Swapping side chains in a minibinder against precorrin-2 dehydrogenase

The target is precorrin-2 dehydrogenase from Bacillus, possibly a single domain of it: MYNMYPLMFNLNKKVVVIIGGGKIAYRKASGLKDTGAFVTIISPEICEELKELPYITWKQKTFSDDDIKDAHLIYAATNQHDINMMVKQAALDFQWVNVVSDGTESSFHTPGIIRYDEYVVTISTSGKDPSFTKRMKQELTSMFPKLIKKLSRTHK

The starting binder is a 91-residue miniprotein: GLSLEELKEIYDELKEVYDLFEKNADDDSDYELQVELTKDGKYRITYIGELVVEFDAKDIEISEKDFIAFAAYDIAEKMLEKIEEIIEELE

The predicted pose of the binder on its target:
């Protein structure tokens, strides 16, 4: 398959471009809250949820190659596979592209993320069992504060 | 044309996978719901690689602009809304 290696990216002042304006684009953009990234949405329309995010810039247009020339991360999130592949083909080798319609064409994925204070835990199951993955994320989310409190007491 | 019974069946099948996708969404699983316009003019919806429903695109119109603007999740939602409108008109 494809070779995935987990990394923690510092996205402060990095450029993220999302092609598409639906609820999937909203989920990607929401995950970038407080990262310091410059997030641009390229789409002829955007959903109401995206309009509520104060840190995005919306360019009301269809994709053209110039839209991603300065991007560090790119999400191709339309329902037209040909457009999503045009985005990938326009990307340079050093630009990382997530193709929402075909994970095998993606050069990166965003795993499940649990954040608690300064701690970050990530989970990926490659999408094999979404319902189990969601339950595992929920269980870990509830357990993690208790674990941190336990470990903090042993370090006092 | 699709009969009222056929529309209700399509709605129920599509709604089930739409709700499953929404409840179980994971960034690694965005492509598990697929909506395709086939060469012979049909919408084909698959979930985790398995066919859910297939029907003639002329019965439920989704604009090309929507396919450009949105992913399969939003397209499925629009299909459900359109089907509900048609069912209400037929009833």
């Amino acid at each position: 398959m494809y070779n995935m290696y987990p990394l923690m990216f510092n996205l402060n002042k990095k450029v993220v471009v999302i092609i598409g304006g639906g609820k999937i684009a909203y989920r990607k953009a929401s995950g970038l809250k407080d990262t310091g990234a410059f997030v641009t949405i390229i789409s002829p329309e955007i959903c109401e949820e995206l309009k509520e995010l104060p840190y995005i810039t919306w360019k009301q247009k269809t994709f053209s190659d110039d839209d991603i020339k300065d991007a560090h991360l790119i999400y191709a999130a339309t329902n037209q596979h040909d457009i999503n592949m045009m985005v990938k083909q326009a990307a340079l080798d050093f630009q990382w592209v997530n193709v929402v319609s075909d994970g095998t064409e993606s050069s990166f994925h965003t795993p499940g993320i649990i954040r608690y204070d300064e701690y970050v835990v990530t989970i990926s199951t490659s999408g094999k069992d979404p319902s189990f993955t969601k339950r595992m994320k929920q269980e870990l989310t509830s357990m993690f504060p208790k674990l941190i409190k336990k470990l903090s007491r042993t370090h006092k | 044309g699709l009969s009222l019974e056929e529309l209700k069946e399509i709605y129920d099948e599509l709604k089930e996978v739409y709700d499953l996708f929404e409840k179980n969404a994971d960034d690694d699983s965005d492509y598990e719901l697929q909506v395709e316009l086939t060469k012979d003019g049909k919408y084909r919806i698959t979930y985790i690689g398995e066919l859910v429903v297939e029907f003639d695109a002329k019965d439920i119109e989704i604009s090309e602009k929507d396919f450009i603007a949105f992913a399969a999740y939003d397209i499925a939602e629009k299909m459900l809304e359109k089907i509900e409108e048609i069912i209400e008109e037929l009833e």

Every structure and every effect on binding described here comes from computation, not experiment.

The first step makes the swap D30Y in the binder. D30 lies in a loop and forms salt bridges with the target's R27 and K28. The swap is predicted to weaken binding greatly, and the variant has no reliable bound model. Tyrosine is bulky and neutral, so this basic patch probably needs the compact carboxylate. The starting design remains the parent, the best design so far on which each step builds.

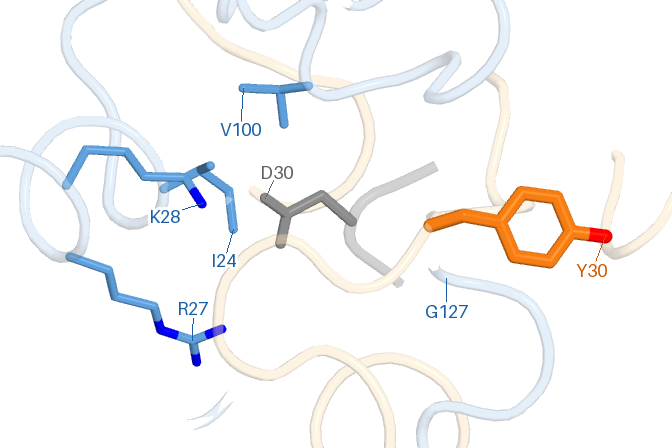
D30Y near target I24, R27 and K28, with the old side chain gray, the new one orange and the target's residues blue. These views use one predicted model apiece and draw its polar contacts as dashes; the text follows the consensus of the predictions, so the two can differ.

Next comes D74T, in the binder's third helix. D74 rests against target G22 and K23 and hydrogen bonds to the backbone of that lysine. Computed binding goes down sharply, and the binder can no longer be placed with confidence. Threonine may be unable to reproduce the hydrogen bond, and its branched side chain is poorly suited to a helix. The parent is unchanged.

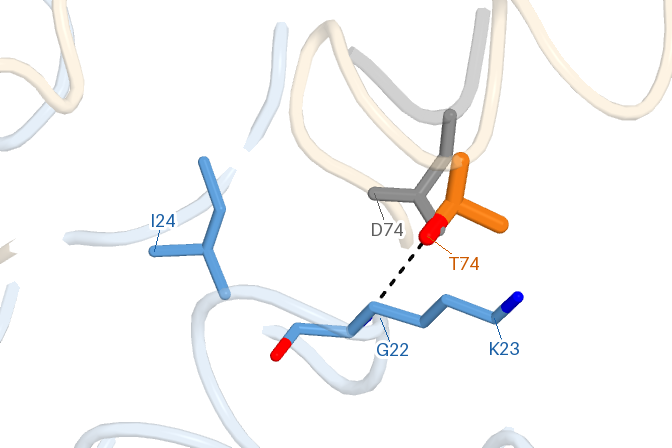
D74T beside target G22, K23 and I24.

The following step combines E22L, D28G and F67L. Binder E22 only grazes target K134, while D28 hydrogen bonds to target S124 and lies against S126 and G127. Binder F67 sits against target N79 and Q80, with main-chain hydrogen bonds to both. Predicted affinity decreases, the binding mode becomes uncertain, and the swaps are dropped. Glycine removes a polar contact and leucine an aromatic ring, but their effects cannot be separated here.

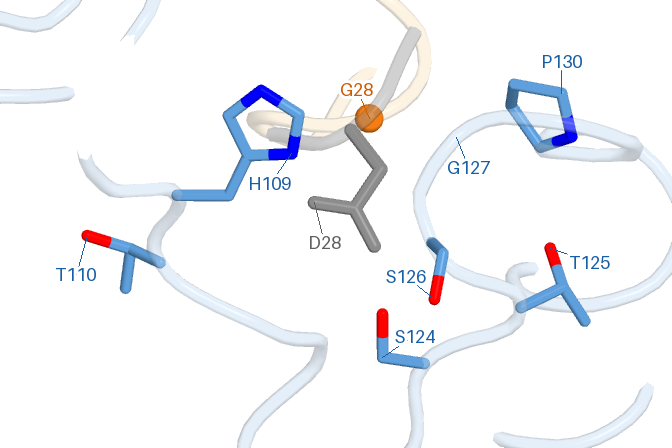
D28G with target S124, T125, S126 and G127.

Y31V, A71H and Y73Q are then made together. Binder Y31 covers target S101, D102 and G103, A71 touches target I24, and Y73 lies along target K23 and I24. The combination is expected to hurt badly, and it yields no dependable complex. Losing the aromatic surfaces or crowding a histidine into an alanine's space could each contribute. None of these swaps is kept.

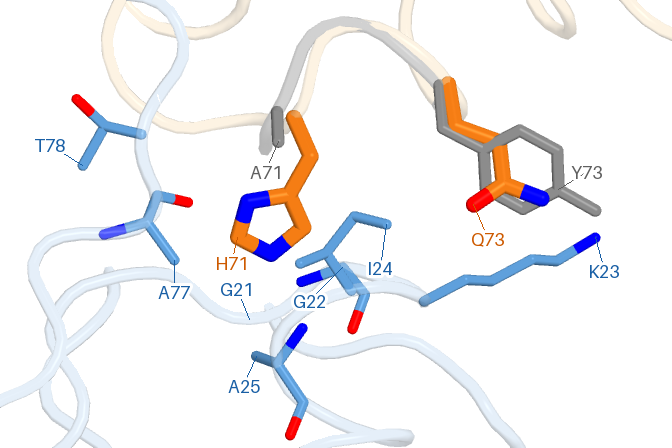
A71H and Y73Q, laid onto the parent's pose, near target G22, K23 and I24.

Another step brings together Y31E, E32N and A69S. Binder Y31 again starts against target S101 to G103, and E32 touches target P130. Binder A69 rests on target P44 and E45, and its backbone hydrogen bonds to G21 and S43. Computed binding goes up, and this variant becomes the parent. S69 keeps those hydrogen bonds and adds one to the backbone of target E45. Binder E31 and N32 hydrogen bond to the backbones of target G103 and G127, respectively. Satisfying these main-chain groups may outweigh the placement of E31 near the like-charged target D102, although no single swap can take the credit.

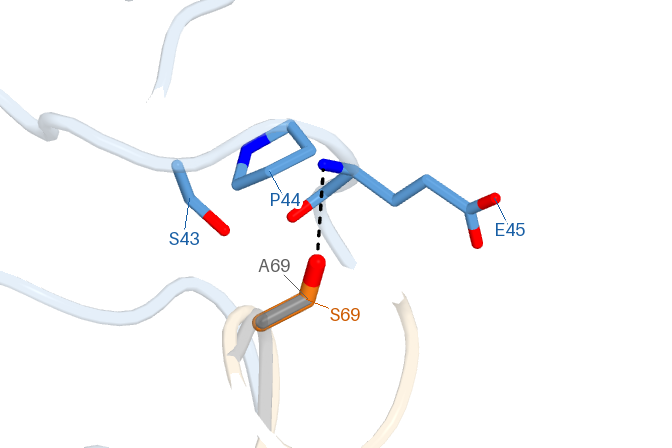
A69S next to target S43, P44 and E45.

D28Q and D30N replace acids with amides in the same binder loop. In this parent, D28 touches target S124 and T125 and hydrogen bonds to the T125 backbone. D30 pairs with target R27 and K28 and touches V100. Predicted affinity decreases steeply, with no trustworthy placement, so both are discarded. Asparagine nearly matches aspartate in shape, which hints, alongside D30Y, that charge matters at position 30. The longer glutamine at 28 could also be responsible.

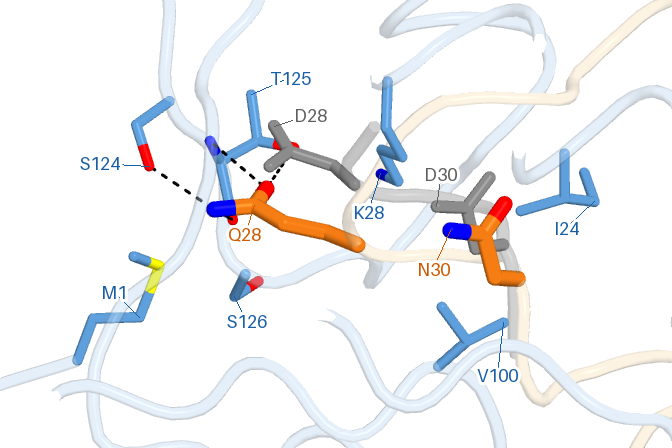
D28Q and D30N among target K28, V100, S124 and T125.

The next pair is K23R and A71N. The backbone of binder K23 hydrogen bonds to target K134, and binder A71 touches target I24. The pair is predicted to strengthen binding and is carried into the parent. Binder R23 now only brushes target K134, while N71 still touches I24. Elsewhere, binder D28 gains a hydrogen bond to target T133 and D30 reaches I24, as binder F21 leaves I24 and N24 leaves P130. The benefit may come from a resettling of the acidic loop, since contacts at the swapped positions do not explain it.

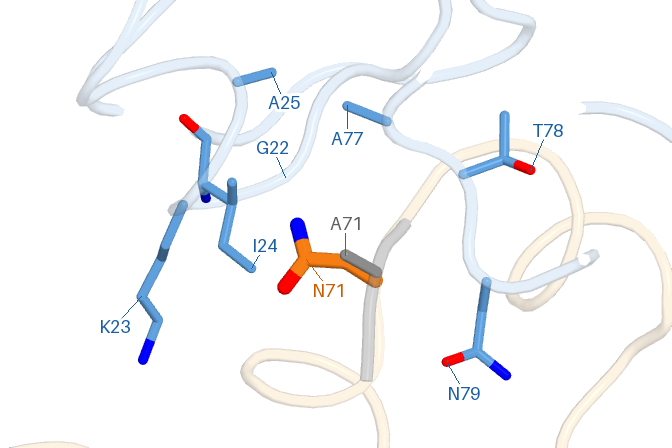
A71N near target I24, A77, T78 and N79.

S69M alters a residue in the binder's second helix. S69 lies against target E45 and makes hydrogen bonds with G21, S43 and E45. Computed binding goes down by a wide margin, and no convincing bound model emerges. Both alanine and serine fit here, so methionine is probably too large for a spot where the two backbones approach closely. Serine stays.

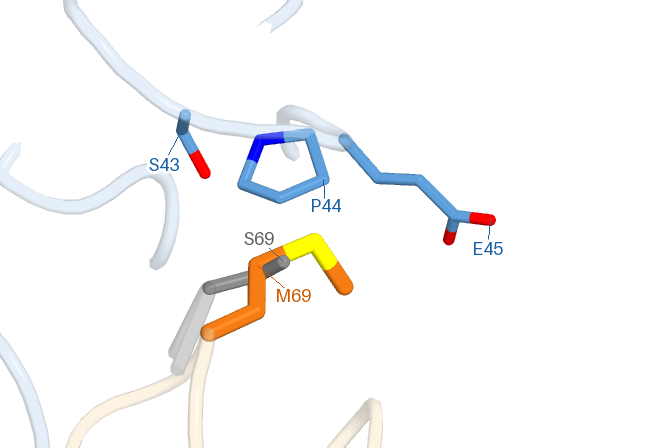
S69M with target S43, P44 and E45.

In the same helix, E64N changes a binder residue that makes only glancing contact with target Q80. The swap is expected to hurt severely, and it leaves the binding mode unresolved. So slight a contact does not account for this. Asparagine favors helices less than glutamate does and may unsettle the segment that presents binder residues 65 to 69. The parent keeps E64.

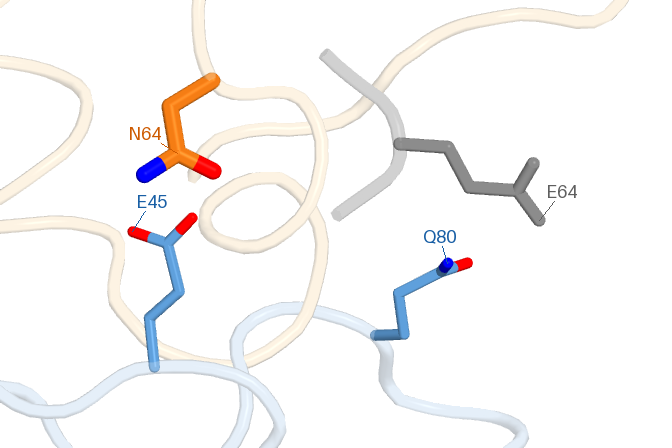
E64N, laid onto the parent's pose, near target E45 and Q80.

I68V shortens a binder side chain that nestles against target P44 and I83. Predicted affinity is essentially unchanged. Valine keeps the contact with P44 and touches target Q80 in place of I83, which suggests that either branched hydrophobic residue can serve on this surface. With no clear gain, isoleucine is retained.

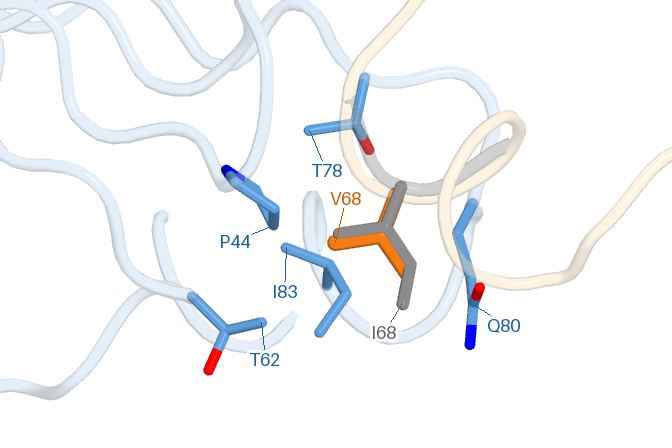
I68V among target P44, T62, Q80 and I83.

A25Y puts a large ring in the binder loop, where A25 is only just within reach of target R27 and K134. Computed binding stays about level. Y25 lies against target R27, but binder D27 and D30 lose their salt bridges to that arginine, and D26 loses a backbone hydrogen bond to it. New packing seems to compensate for the displaced polar contacts without adding anything overall. The swap is not carried forward.

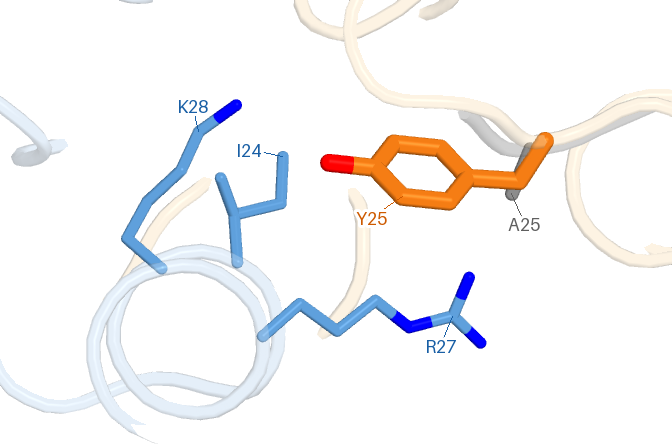
A25Y beside target I24, R27 and K28.

E22I is made in the binder's first helix, where E22 has only marginal contact with target K134. It is predicted to weaken binding. Isoleucine is just as marginal, and binder D74 even gains a salt bridge to target K23, so the contacts offer little explanation. The negative charge may be useful at a distance, given the target's nearby lysines. E22 remains in the parent.

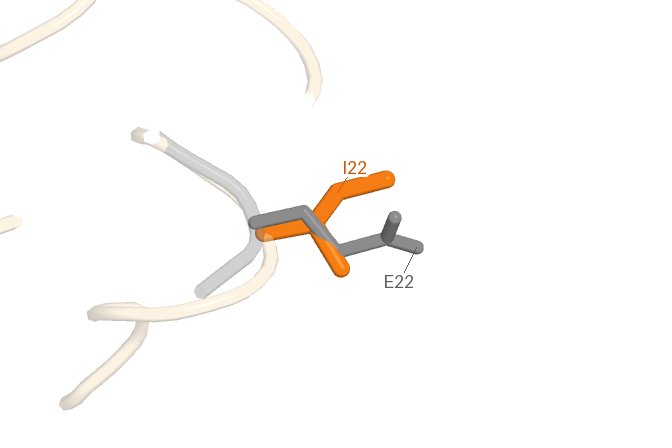
E22I, with no target residue close enough to be drawn.

N71T returns to the loop before the binder's third helix, where N71 touches target I24. Predicted affinity increases, and the variant becomes the new parent. T71 keeps I24 and also fits against target A77 and T78. Its short, branched side chain probably fills this recess better than asparagine does. The gain comes despite the loss of backbone hydrogen bonds from binder D26 to target R27 and from binder S69 to target S43.

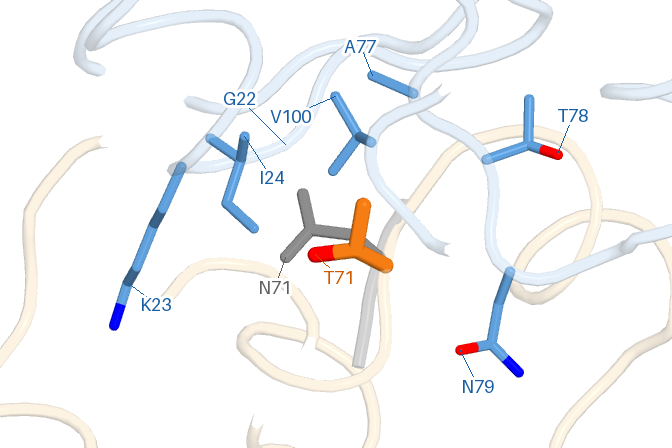
N71T with target I24, A77, T78 and N79.

Y18E, F67H and F70Q each replace an aromatic binder residue. Y18 hydrogen bonds to target K23. F67 lies against target N79, with main-chain hydrogen bonds to N79 and Q80. F70 spreads over target G21, G22, E45 and I46, and its backbone also bonds to N79. Computed binding goes down heavily, no credible complex is found, and the parent stands. Glycines leave the target's backbone exposed to a flat ring, so losing F70 is a plausible cause, though it is not tested alone.

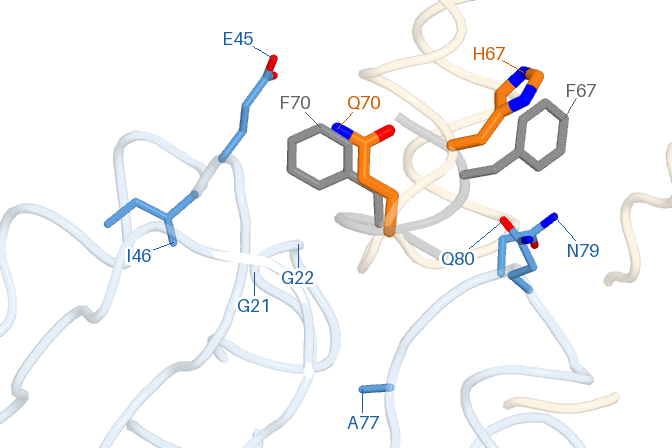
F70Q and F67H, laid onto the parent's pose, near target G21, G22, I46, N79 and Q80.

F67Y adds just a hydroxyl to the binder ring that rests on target N79, beside the main-chain hydrogen bonds to N79 and Q80. Predicted affinity decreases greatly. Y67 touches both target residues and hydrogen bonds to N79, but the backbone-to-backbone pairing disappears. Binder I68 also loses target I83, and D28 loses its hydrogen bond to T133. Accommodating the hydroxyl probably shifts the helix out of position, so phenylalanine is kept.

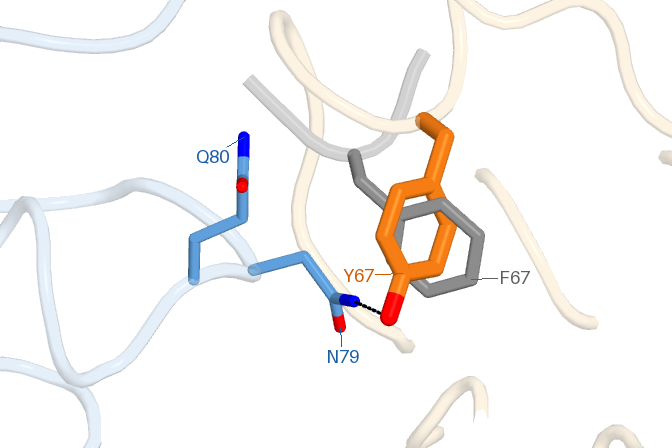
F67Y against target N79 and Q80.

F67A, S69N and T71G are then combined. In the parent, binder F67 engages target N79 and Q80, S69 hydrogen bonds to target G21 and E45, and T71 fits against target I24, A77 and T78. The set is predicted to weaken binding drastically, and the model gives no firm placement. It strips packing from positions 67 and 71 while enlarging position 69, where methionine also fared poorly. Any of these changes could matter, and all are left behind.

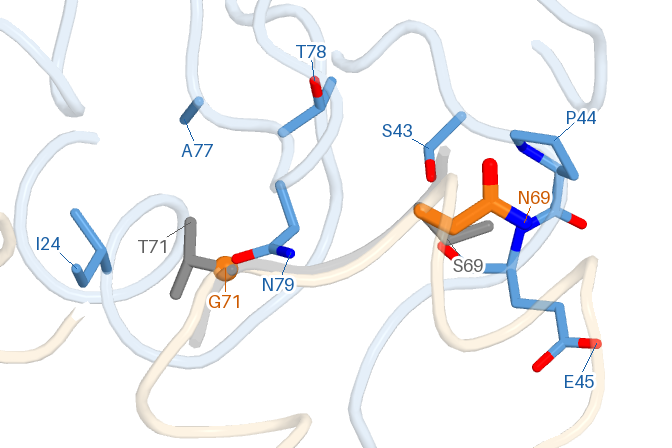
S69N and T71G, laid onto the parent's pose, near target I24, P44, E45, A77 and T78.

E22A and D66S each remove a negative charge from the binder. E22 skims target K23 and K134, whereas D66 sits close to the like-charged target E45. Together they are expected to hurt a great deal, and the complex is poorly defined. Any relief of repulsion at position 66 evidently does not rescue the pair. The result fits a preference for glutamate at 22, but D66S may carry its own cost. Both acids stay.

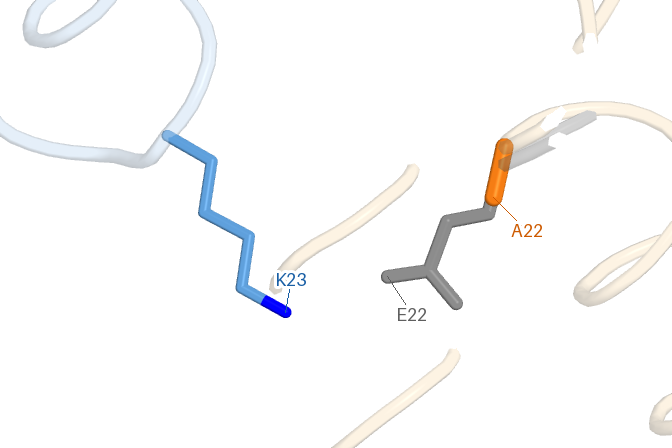
E22A, laid onto the parent's pose, near target K23.

Another step joins R23Y, D26N and E77W. The backbone of binder R23 hydrogen bonds to target K134, while binder D26 and E77 form salt bridges with target K137 and K23, respectively. Computed binding goes down markedly, and no secure pose is obtained. Removing the acidic partners of these lysines is a likely cause, though the added aromatic bulk could also interfere. The swaps are not kept.

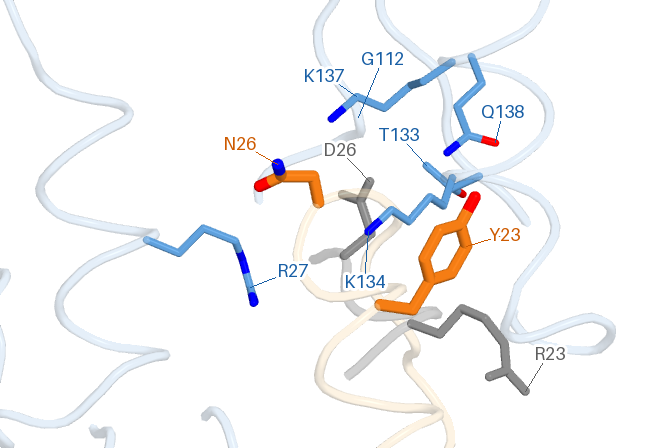
D26N and R23Y, laid onto the parent's pose, near target R27, T133, K134 and K137.

The best design is therefore the parent produced by N71T. Relative to the start it carries K23R, Y31E, E32N, A69S and A71T, and it is predicted to bind far more strongly, with a confidently modelled interface.

Its sequence is: GLSLEELKEIYDELKEVYDLFERNADDDSDENLQVELTKDGKYRITYIGELVVEFDAKDIEISEKDFISFTAYDIAEKMLEKIEEIIEELE

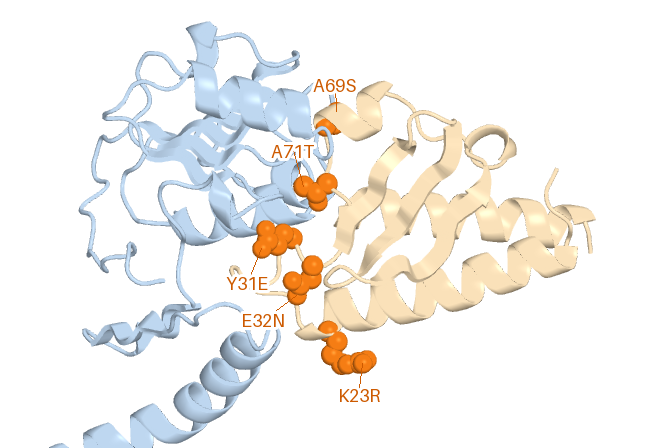
The whole final complex, with the target pale blue, the binder pale orange and the side chains that differ from the start as orange spheres.

The predictions favor a binder that meets this target's basic residues with acids. Binder D27 and D30 pair with target R27 and K28, D26 with K137, and E77 with K23. Aspartate is also favored at binder position 74, against the backbone of target K23, and probably at 28, beside target T125 and T133. E31, N32 and R23 are supported only as parts of combined swaps.

Binder positions 67 to 71 carry the close fit around the target's G21, P44 and N79 loops. Here the models prefer phenylalanine at 67 and probably 70, isoleucine or valine at 68, a small serine or alanine at 69, and threonine at 71, with the main-chain hydrogen bonds to target G21, N79 and Q80 intact. They argue against bulk at 69, tyrosine at 67, and neutral replacements for the acids, including the peripheral E22 and E64, whose computed importance exceeds what their contacts suggest.